# A Helical Minibinder for a Mycobacterial MarR Family Regulator

The starting design was a 71-residue minibinder of four helices, the first two of which lay against its target, a DNA-binding MarR family transcriptional regulator from Mycobacteriaceae. All structures and outcomes described here were computed with a structural model, and although plausible, they have not been checked by experiment.

Target sequence: METTPVSDTHTRELALALHELSWRLTRFGPHRAGLDPLPASELAVLRAVVDEPGLSISDVASIVAMQSSNVSAAVRALINRGLVSKSPHEDDRRVSVLHPTPKARIDKRAIDDALSDGIAEVLAELPTEVVAALLSAAPAMHTLAAALAKSGGSTRTPVARIDNDGADL

Starting binder sequence: SDVAEELAPYLWMLTQFGPNPDAAFAASDEFERVLSETGDLEKAIERAAEAFLKQGGDREEFDFLLSLARQ

The predicted pose of the binder on its target:
């Protein structure tokens, strides 16, 4: 913890801690639920499809800010895993629309439940002073998350105030 | 610190907040795949860099993240 200003060692340490925590949280839930974590591209696509069933590949590409060809590759992998199904659009049969499978919904619920329960269990095992520090920081973490969403463009879909980027936990 | 434990989170975070999500996704996916399949960290770094560049990623940005991970 150094005394130099905002762009210094202390800011870098915070950024590194947030990155590592976010990464560990995204793997914590699936592992606790007994599931293999997905590659980042597949996870991003799956989250978009679960949040809004019936999206086209181009819709998903816009939401996740990926090229359509890269989204297509992720969709193919997700279909092979049994997590996404693809069907023709009713009004334009050249357009495919994407739906989560029952397996995807079950796995997501298991992951969400495991994450919620697991965080509480981890906190119960930490030293009291560490837990107190984490709890007292929660409002600041919410403020930071809101600021990142605003500057990072993660609000590309107005309908999705339930932020898909927030699922990065 | 362990480079593998630090580089993977950095690449993943770039998928969420970086200027070129395609490059970040490709590098993150390739890094984890190669490391998982081979256990060879240097090969995983090399393949991640290649994937990043192939998708239009900036070499200097990748090298910066790698330098952070090596601290």

Helix 1 of the binder ran along a target helix. Its Ala8, Pro9 and Trp12 gathered around the target's Trp23, while its Tyr10 rested against target Leu16 and its Met13 against target His19. The binder's Glu5 formed a salt bridge with the target's Arg24, and its Glu6 lay near the similarly charged target Glu20.

Helix 2 covered a second patch, including the target loop from Ala65 to Gln67 and the helix beginning at Ala40. Here the binder's Phe25 supplied a broad nonpolar contact, Asp22 and Asp29 made hydrogen bonds, and Glu32 paired with the target's Arg27. From helix 3, the binder's Gln55 reached the target's Asn70.

Each candidate was made by mutating the current lead, the best design up to that point, and was compared with it.

## The Ala65 loop and the helix bearing Trp23

The first candidate carried Pro21→Trp in helix 2, where the proline had rested against the target's Ala65. It ranked worse than the starting design, which remained the lead. The model could not place this variant on the target with confidence, so its contacts were unknown. Proline is compact and suits the beginning of a helix, and a bulky indole may have been hard to accommodate so close to the target loop.

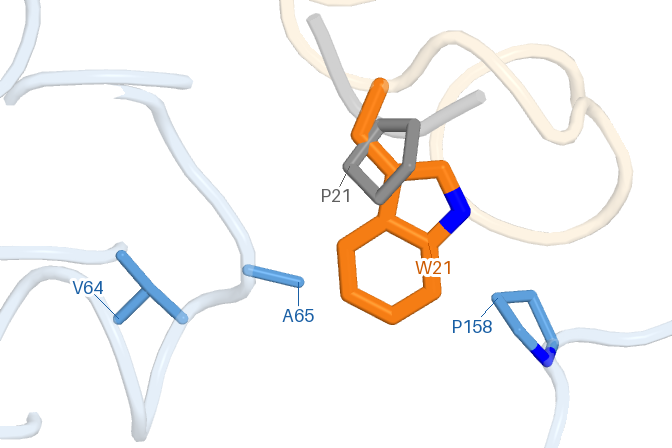
Pro21→Trp beside target Val64, Ala65 and Pro158, with the old side chain in gray, the new one in orange and the target's residues in blue. In every panel, a dashed line is a polar contact in that particular model; the text follows the consensus of the predictions, so the two can differ.

The mutation Pro9→Met replaced a helix 1 residue that lay against the target's Glu20 and Trp23. The calculation favored it, and this candidate became the current lead. Methionine touched the same residues, so the gain did not come from a new partner. Its flexible, nonpolar chain probably fitted the indole of target Trp23 better, and it also restored a backbone amide hydrogen, which proline cannot offer to a helix.

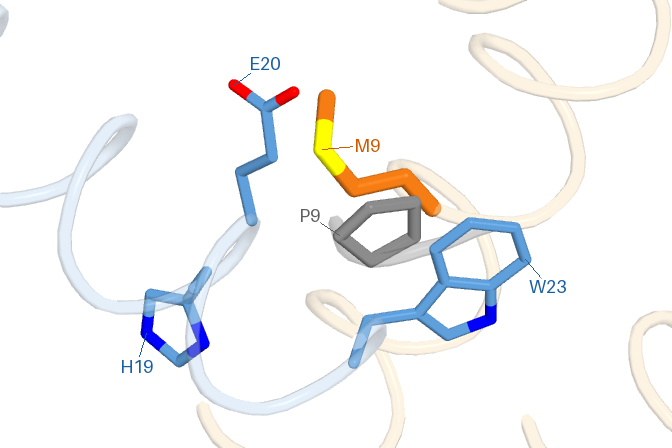
Pro9→Met with target His19, Glu20 and Trp23.

Farther along helix 1, Phe17→Asp exchanged an aromatic ring that leaned on the target's His19 for a short acidic side chain. This change was expected to enhance affinity and was carried forward with Met9. The aspartate only grazed target His19, so the contacts did not explain the improvement. A charged group may have suited this edge of the interface, near the target's Arg156, better than a greasy ring, although no salt bridge was seen.

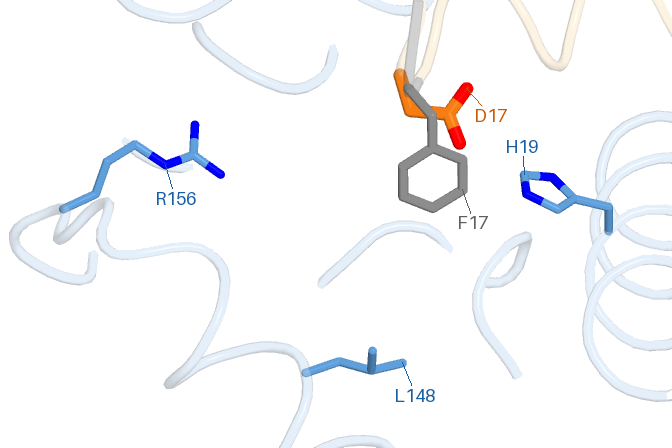
Phe17→Asp with target His19, Leu148 and Arg156.

## The surface around Ala40 and neighboring positions

One candidate combined Glu6→Lys, Ser28→Ala and Leu41→Val. In the current lead, neither Glu6 nor Leu41 made lasting contact with the target, and Ser28 merely brushed the target's Ala40. The combination scored level with the lead and was not kept. Ala28 made the same faint contact, while Lys6 and Val41 engaged nothing consistently. All three positions probably contributed little, though opposing effects could have canceled.

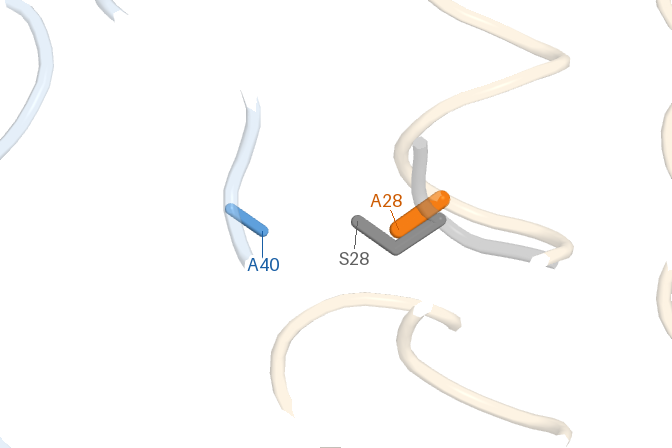
Ser28→Ala, one of the three mutations, beside target Ala40.

Another joined Ala8→Val, Met13→Leu and Phe25→Val. The binder's Ala8 had touched the target's Trp23 and its Met13 the target's His19, while Phe25 had spanned target Ala40, Ser41, Ala44 and Met66. This candidate ranked far worse, and no reliable complex emerged. Valine could hardly cover the surface that the phenyl ring had, and its β-branched side chain is a poor helix former at either position. Because the mutations came together, however, the loss could not be assigned to any one of them.

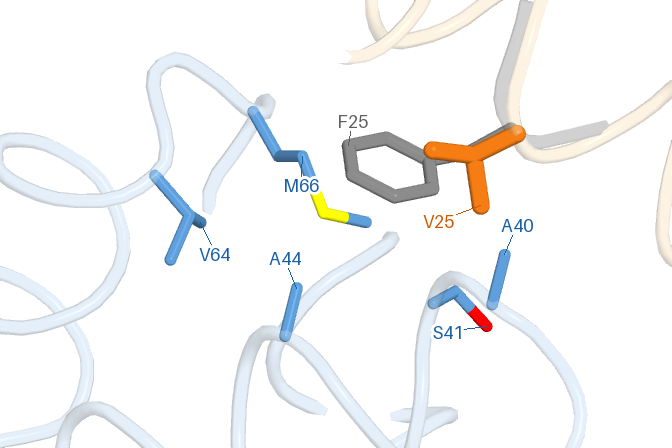
Phe25→Val, with the variant overlaid on the earlier design's pose, among target Ala40, Ser41, Ala44, Val64 and Met66.

Asp29→Glu lengthened an acidic side chain by a methylene group. The aspartate had lain against the target's Pro39 and formed hydrogen bonds with the backbone of target Ala40 and Ser41, as well as with the Ser41 side chain. The mutation was strongly disfavored by the calculation, which left the binder's position uncertain. Backbone amides at the start of a helix make a good but geometrically strict site for a carboxylate. Glutamate had the same charge and probably overshot that site.

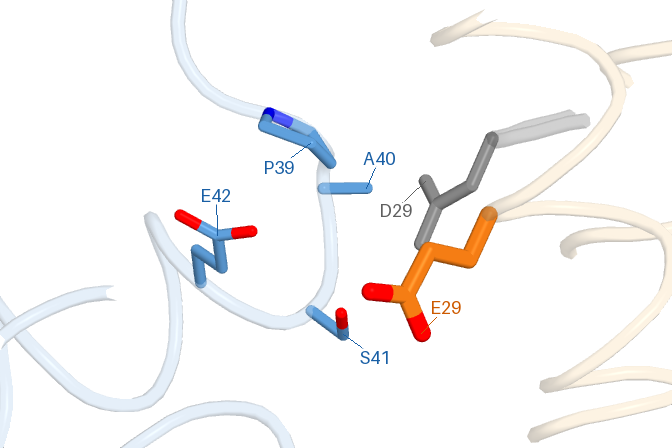
Asp29→Glu with target Pro39, Ala40, Ser41 and Glu42.

Next door, Ser28→Thr added a methyl group to the residue that skimmed the target's Ala40. It was predicted to be harmless but no help, and the lead kept its serine. Threonine's contact with target Ala40 was just as slight. Together with the earlier alanine variant, this suggested that position 28 lay at the rim of the interface and accepted various small side chains.

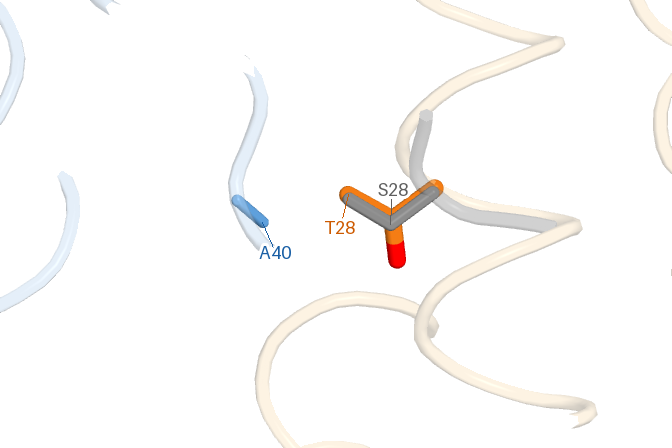
Ser28→Thr beside target Ala40.

## The polar contacts at Arg27 and Asn70

The mutations Glu6→Arg, Glu32→Asp and Phe64→Arg were made together. Of the old residues, only Glu32 held a regular contact, its salt bridge with the target's Arg27. The candidate scored above the current lead and replaced it, so all three mutations were carried forward.

Asp32 preserved the salt bridge, neither new arginine settled against the target, and the binder's Glu5 gained a contact with target Trp23. A shorter acid might have held the ion pair more firmly, or the changed surface charge might have helped. No variant isolated these mutations, so the gain belonged to the set.

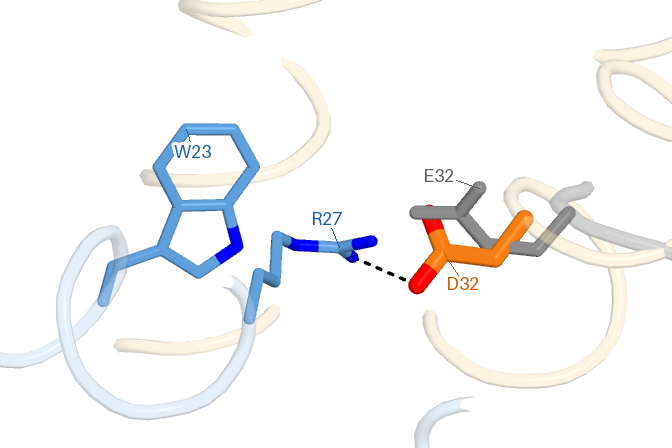
Glu32→Asp, one of the three mutations, with target Trp23 and Arg27.

In helix 3, Gln55→Thr altered the side chain that had formed a hydrogen bond with the target's Asn70. The model predicted a large reduction in affinity. Thr55 made no persistent contact with the target. Threonine can form hydrogen bonds, but it was presumably too short to cross the gap that glutamine had bridged.

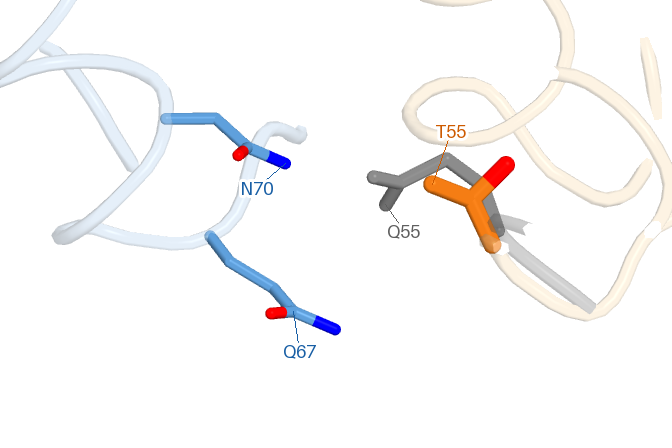
Gln55→Thr with target Gln67 and Asn70.

Asp22→Glu addressed the same patch from helix 2. The aspartate had nestled against the target's Met66 and Gln67, with hydrogen bonds to the backbone of target Gln67 and to target Asn70. This candidate scored far below the lead. Glutamate kept those interactions and even pressed against target Asn70, but the binder moved on the target and its Gln55 lost the hydrogen bond to that asparagine. The longer side chain apparently kept its own partners at the expense of the surrounding fit.

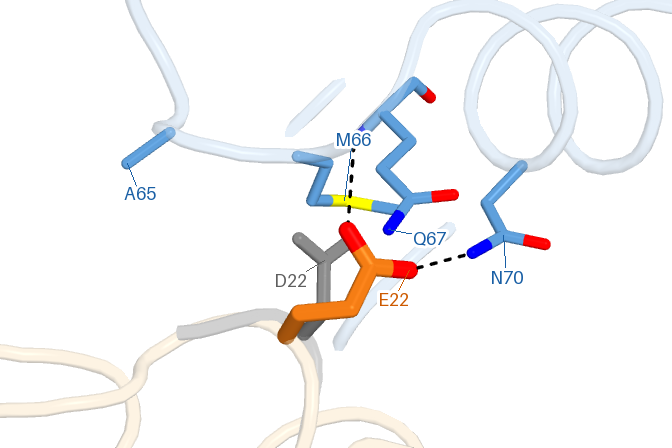
Asp22→Glu with target Ala65, Met66, Gln67 and Asn70.

## Helix 4 and the contacts along helix 1

Leu65→Arg introduced a positive charge into helix 4, where the leucine had no regular partner on the target. The ranking was essentially unchanged, and the mutation was not retained. Arginine found no lasting partner either, even with the target's Asp168 in the vicinity. A nearby opposite charge evidently did not guarantee a salt bridge.

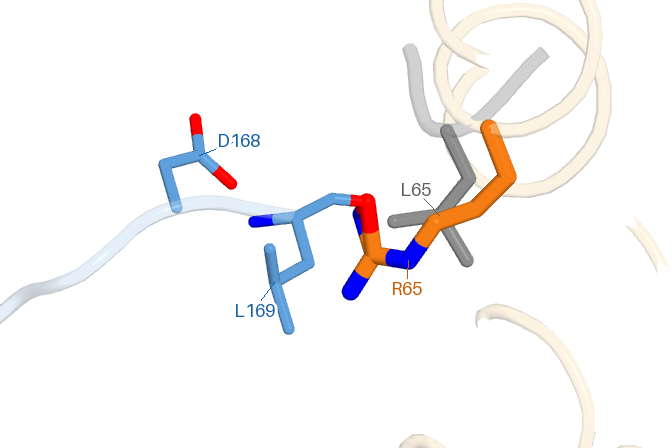
Leu65→Arg in the binder, with target Asp168 and Leu169.

Met9→Gln placed a polar side chain of similar length where methionine had lain against the target's Glu20 and Trp23. It was predicted to be very harmful. Glutamine still touched both residues, and the binder's Gln16 gained a contact with target His19, so the loss was not one of reach. More likely, the amide paid a price for leaving water that the thioether had not. Since methionine had also outranked proline, the site seemed to prefer a side chain that was both long and nonpolar.

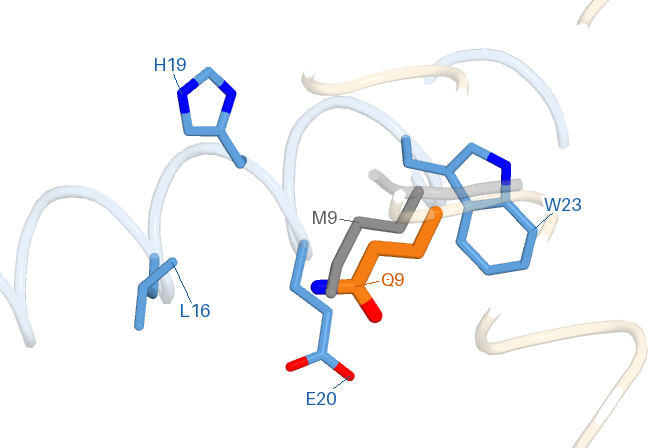
Met9→Gln with target Leu16, His19, Glu20 and Trp23.

One helical turn away, Met13→Tyr replaced the residue resting on the target's His19. The resulting candidate ranked much worse. Tyrosine kept that contact and extended to target Glu20, showing that a wider footprint need not be a better one. Its rigid ring may have fitted poorly where methionine could bend. The earlier leucine at this position had come with other mutations and offered no separate evidence.

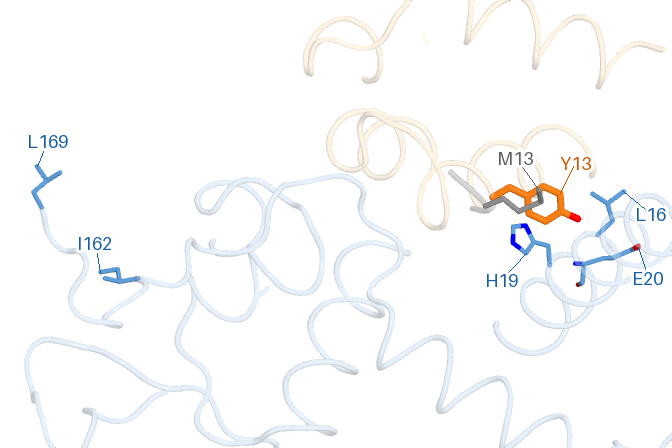
Met13→Tyr with target Leu16, His19, Glu20, Ile162 and Leu169.

Arg64→Lys exchanged one basic residue for another at a helix 4 position that had no stable contact with the target. The calculation showed no real preference, and arginine stayed. Lysine likewise remained unengaged, which suggested that the guanidinium group had no specific role. Both residues being positive, the comparison did not test whether charge mattered.

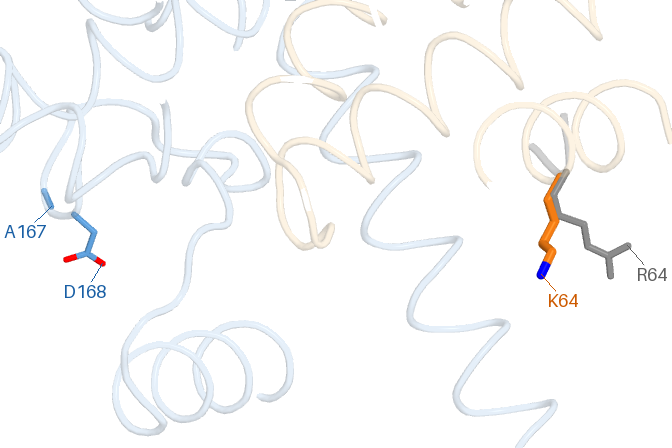
Arg64→Lys with target Ala167 and Asp168.

Asp17→Glu lengthened a side chain that, in the current lead, lightly touched the target's His19, Arg156, Ala160 and Arg161. The two designs scored about equally, and the aspartate was retained. Glutamate kept only a glancing contact with target Arg156. Unlike positions 22 and 29, this site had no side-chain hydrogen bonds to the target to keep in register, which probably explained why either acid served.

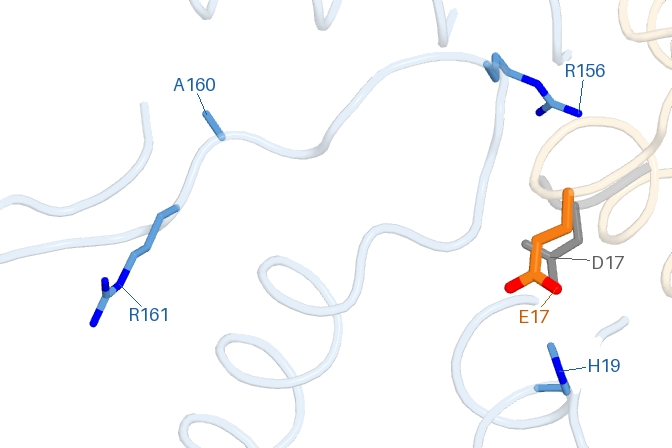
Asp17→Glu with target His19, Arg156, Ala160 and Arg161.

## The neighborhood of Trp23 and Arg27

Ala8→Lys put a long basic side chain where a methyl group had met the target's Trp23. The mutation was expected to reduce affinity sharply. Lysine maintained the tryptophan contact but brought its positive charge close to the target's Arg27. Repulsion was the likely cause, perhaps compounded by crowding beside the arginine that paired with the binder's Asp32.

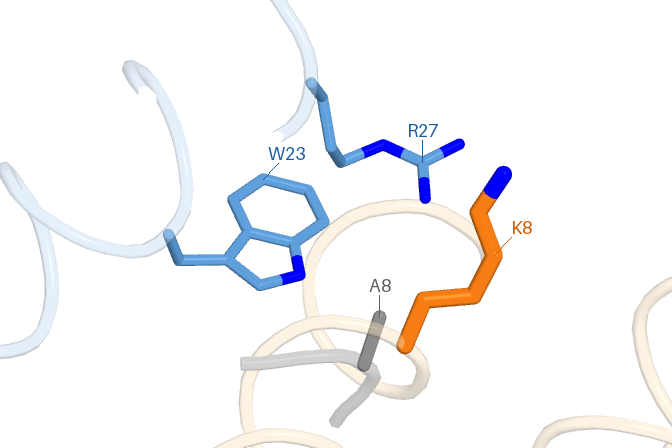
Ala8→Lys with target Trp23 and Arg27.

Asp32→Ile made the binder's salt-bridge partner for target Arg27 nonpolar. The calculation heavily disfavored this candidate and gave it no dependable position on the target. Glutamate and aspartate had both formed the ion pair, whereas isoleucine could not, so the negative charge was probably the essential feature.

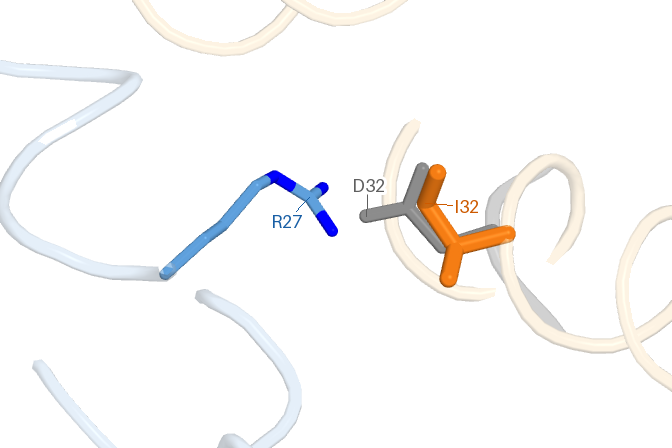
Asp32→Ile, with the variant overlaid on the earlier design's pose, beside target Arg27.

## What the target asked of a binder

The best design overall carried Glu6→Arg, Pro9→Met, Phe17→Asp, Glu32→Asp and Phe64→Arg. It ranked far better than the starting design, and its interface was modeled with confidence. The original contact between the binder's Tyr10 and target Leu16 was no longer evident, while the backbone of the binder's Thr15 and Gln16 now formed hydrogen bonds with target Arg156.

Final binder sequence: SDVAERLAMYLWMLTQDGPNPDAAFAASDEFDRVLSETGDLEKAIERAAEAFLKQGGDREEFDRLLSLARQ

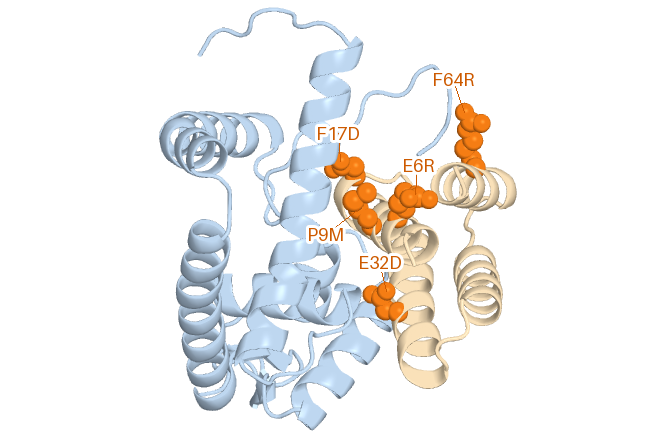
The final complex, with the target in pale blue, the binder in pale orange and the side chains that differ from the starting design as orange spheres.

Along helix 1, the predictions favored nonpolar cover for the target's Trp23 and His19: a small alanine at binder position 8 and flexible methionines at 9 and 13. The binder's Trp12, against target Ser22 and Trp23, and its Glu5, paired with target Arg24, completed this face but were never varied. At position 17, a small acid was preferred to phenylalanine.

On the second patch, the predictions favored polar side chains of well-matched length. These were aspartate at binder positions 22 and 29 for the target's backbone, Asn70 and Ser41, glutamine at 55 to reach target Asn70, and an acid at 32 for target Arg27. Compact Pro21 and broad Phe25 supplied the nonpolar contacts, although Phe25 was never mutated alone. Binder positions 28, 64 and 65 tolerated the alternatives tried.

The changes to avoid, according to the model, were bulky rings at binder positions 13 and 21, a polar amide at 9, a shorter side chain at 55, and a positive charge or the loss of the acid near target Arg27. Even the seemingly conservative step from aspartate to glutamate was strongly disfavored where the carboxylate bonded to the target's backbone.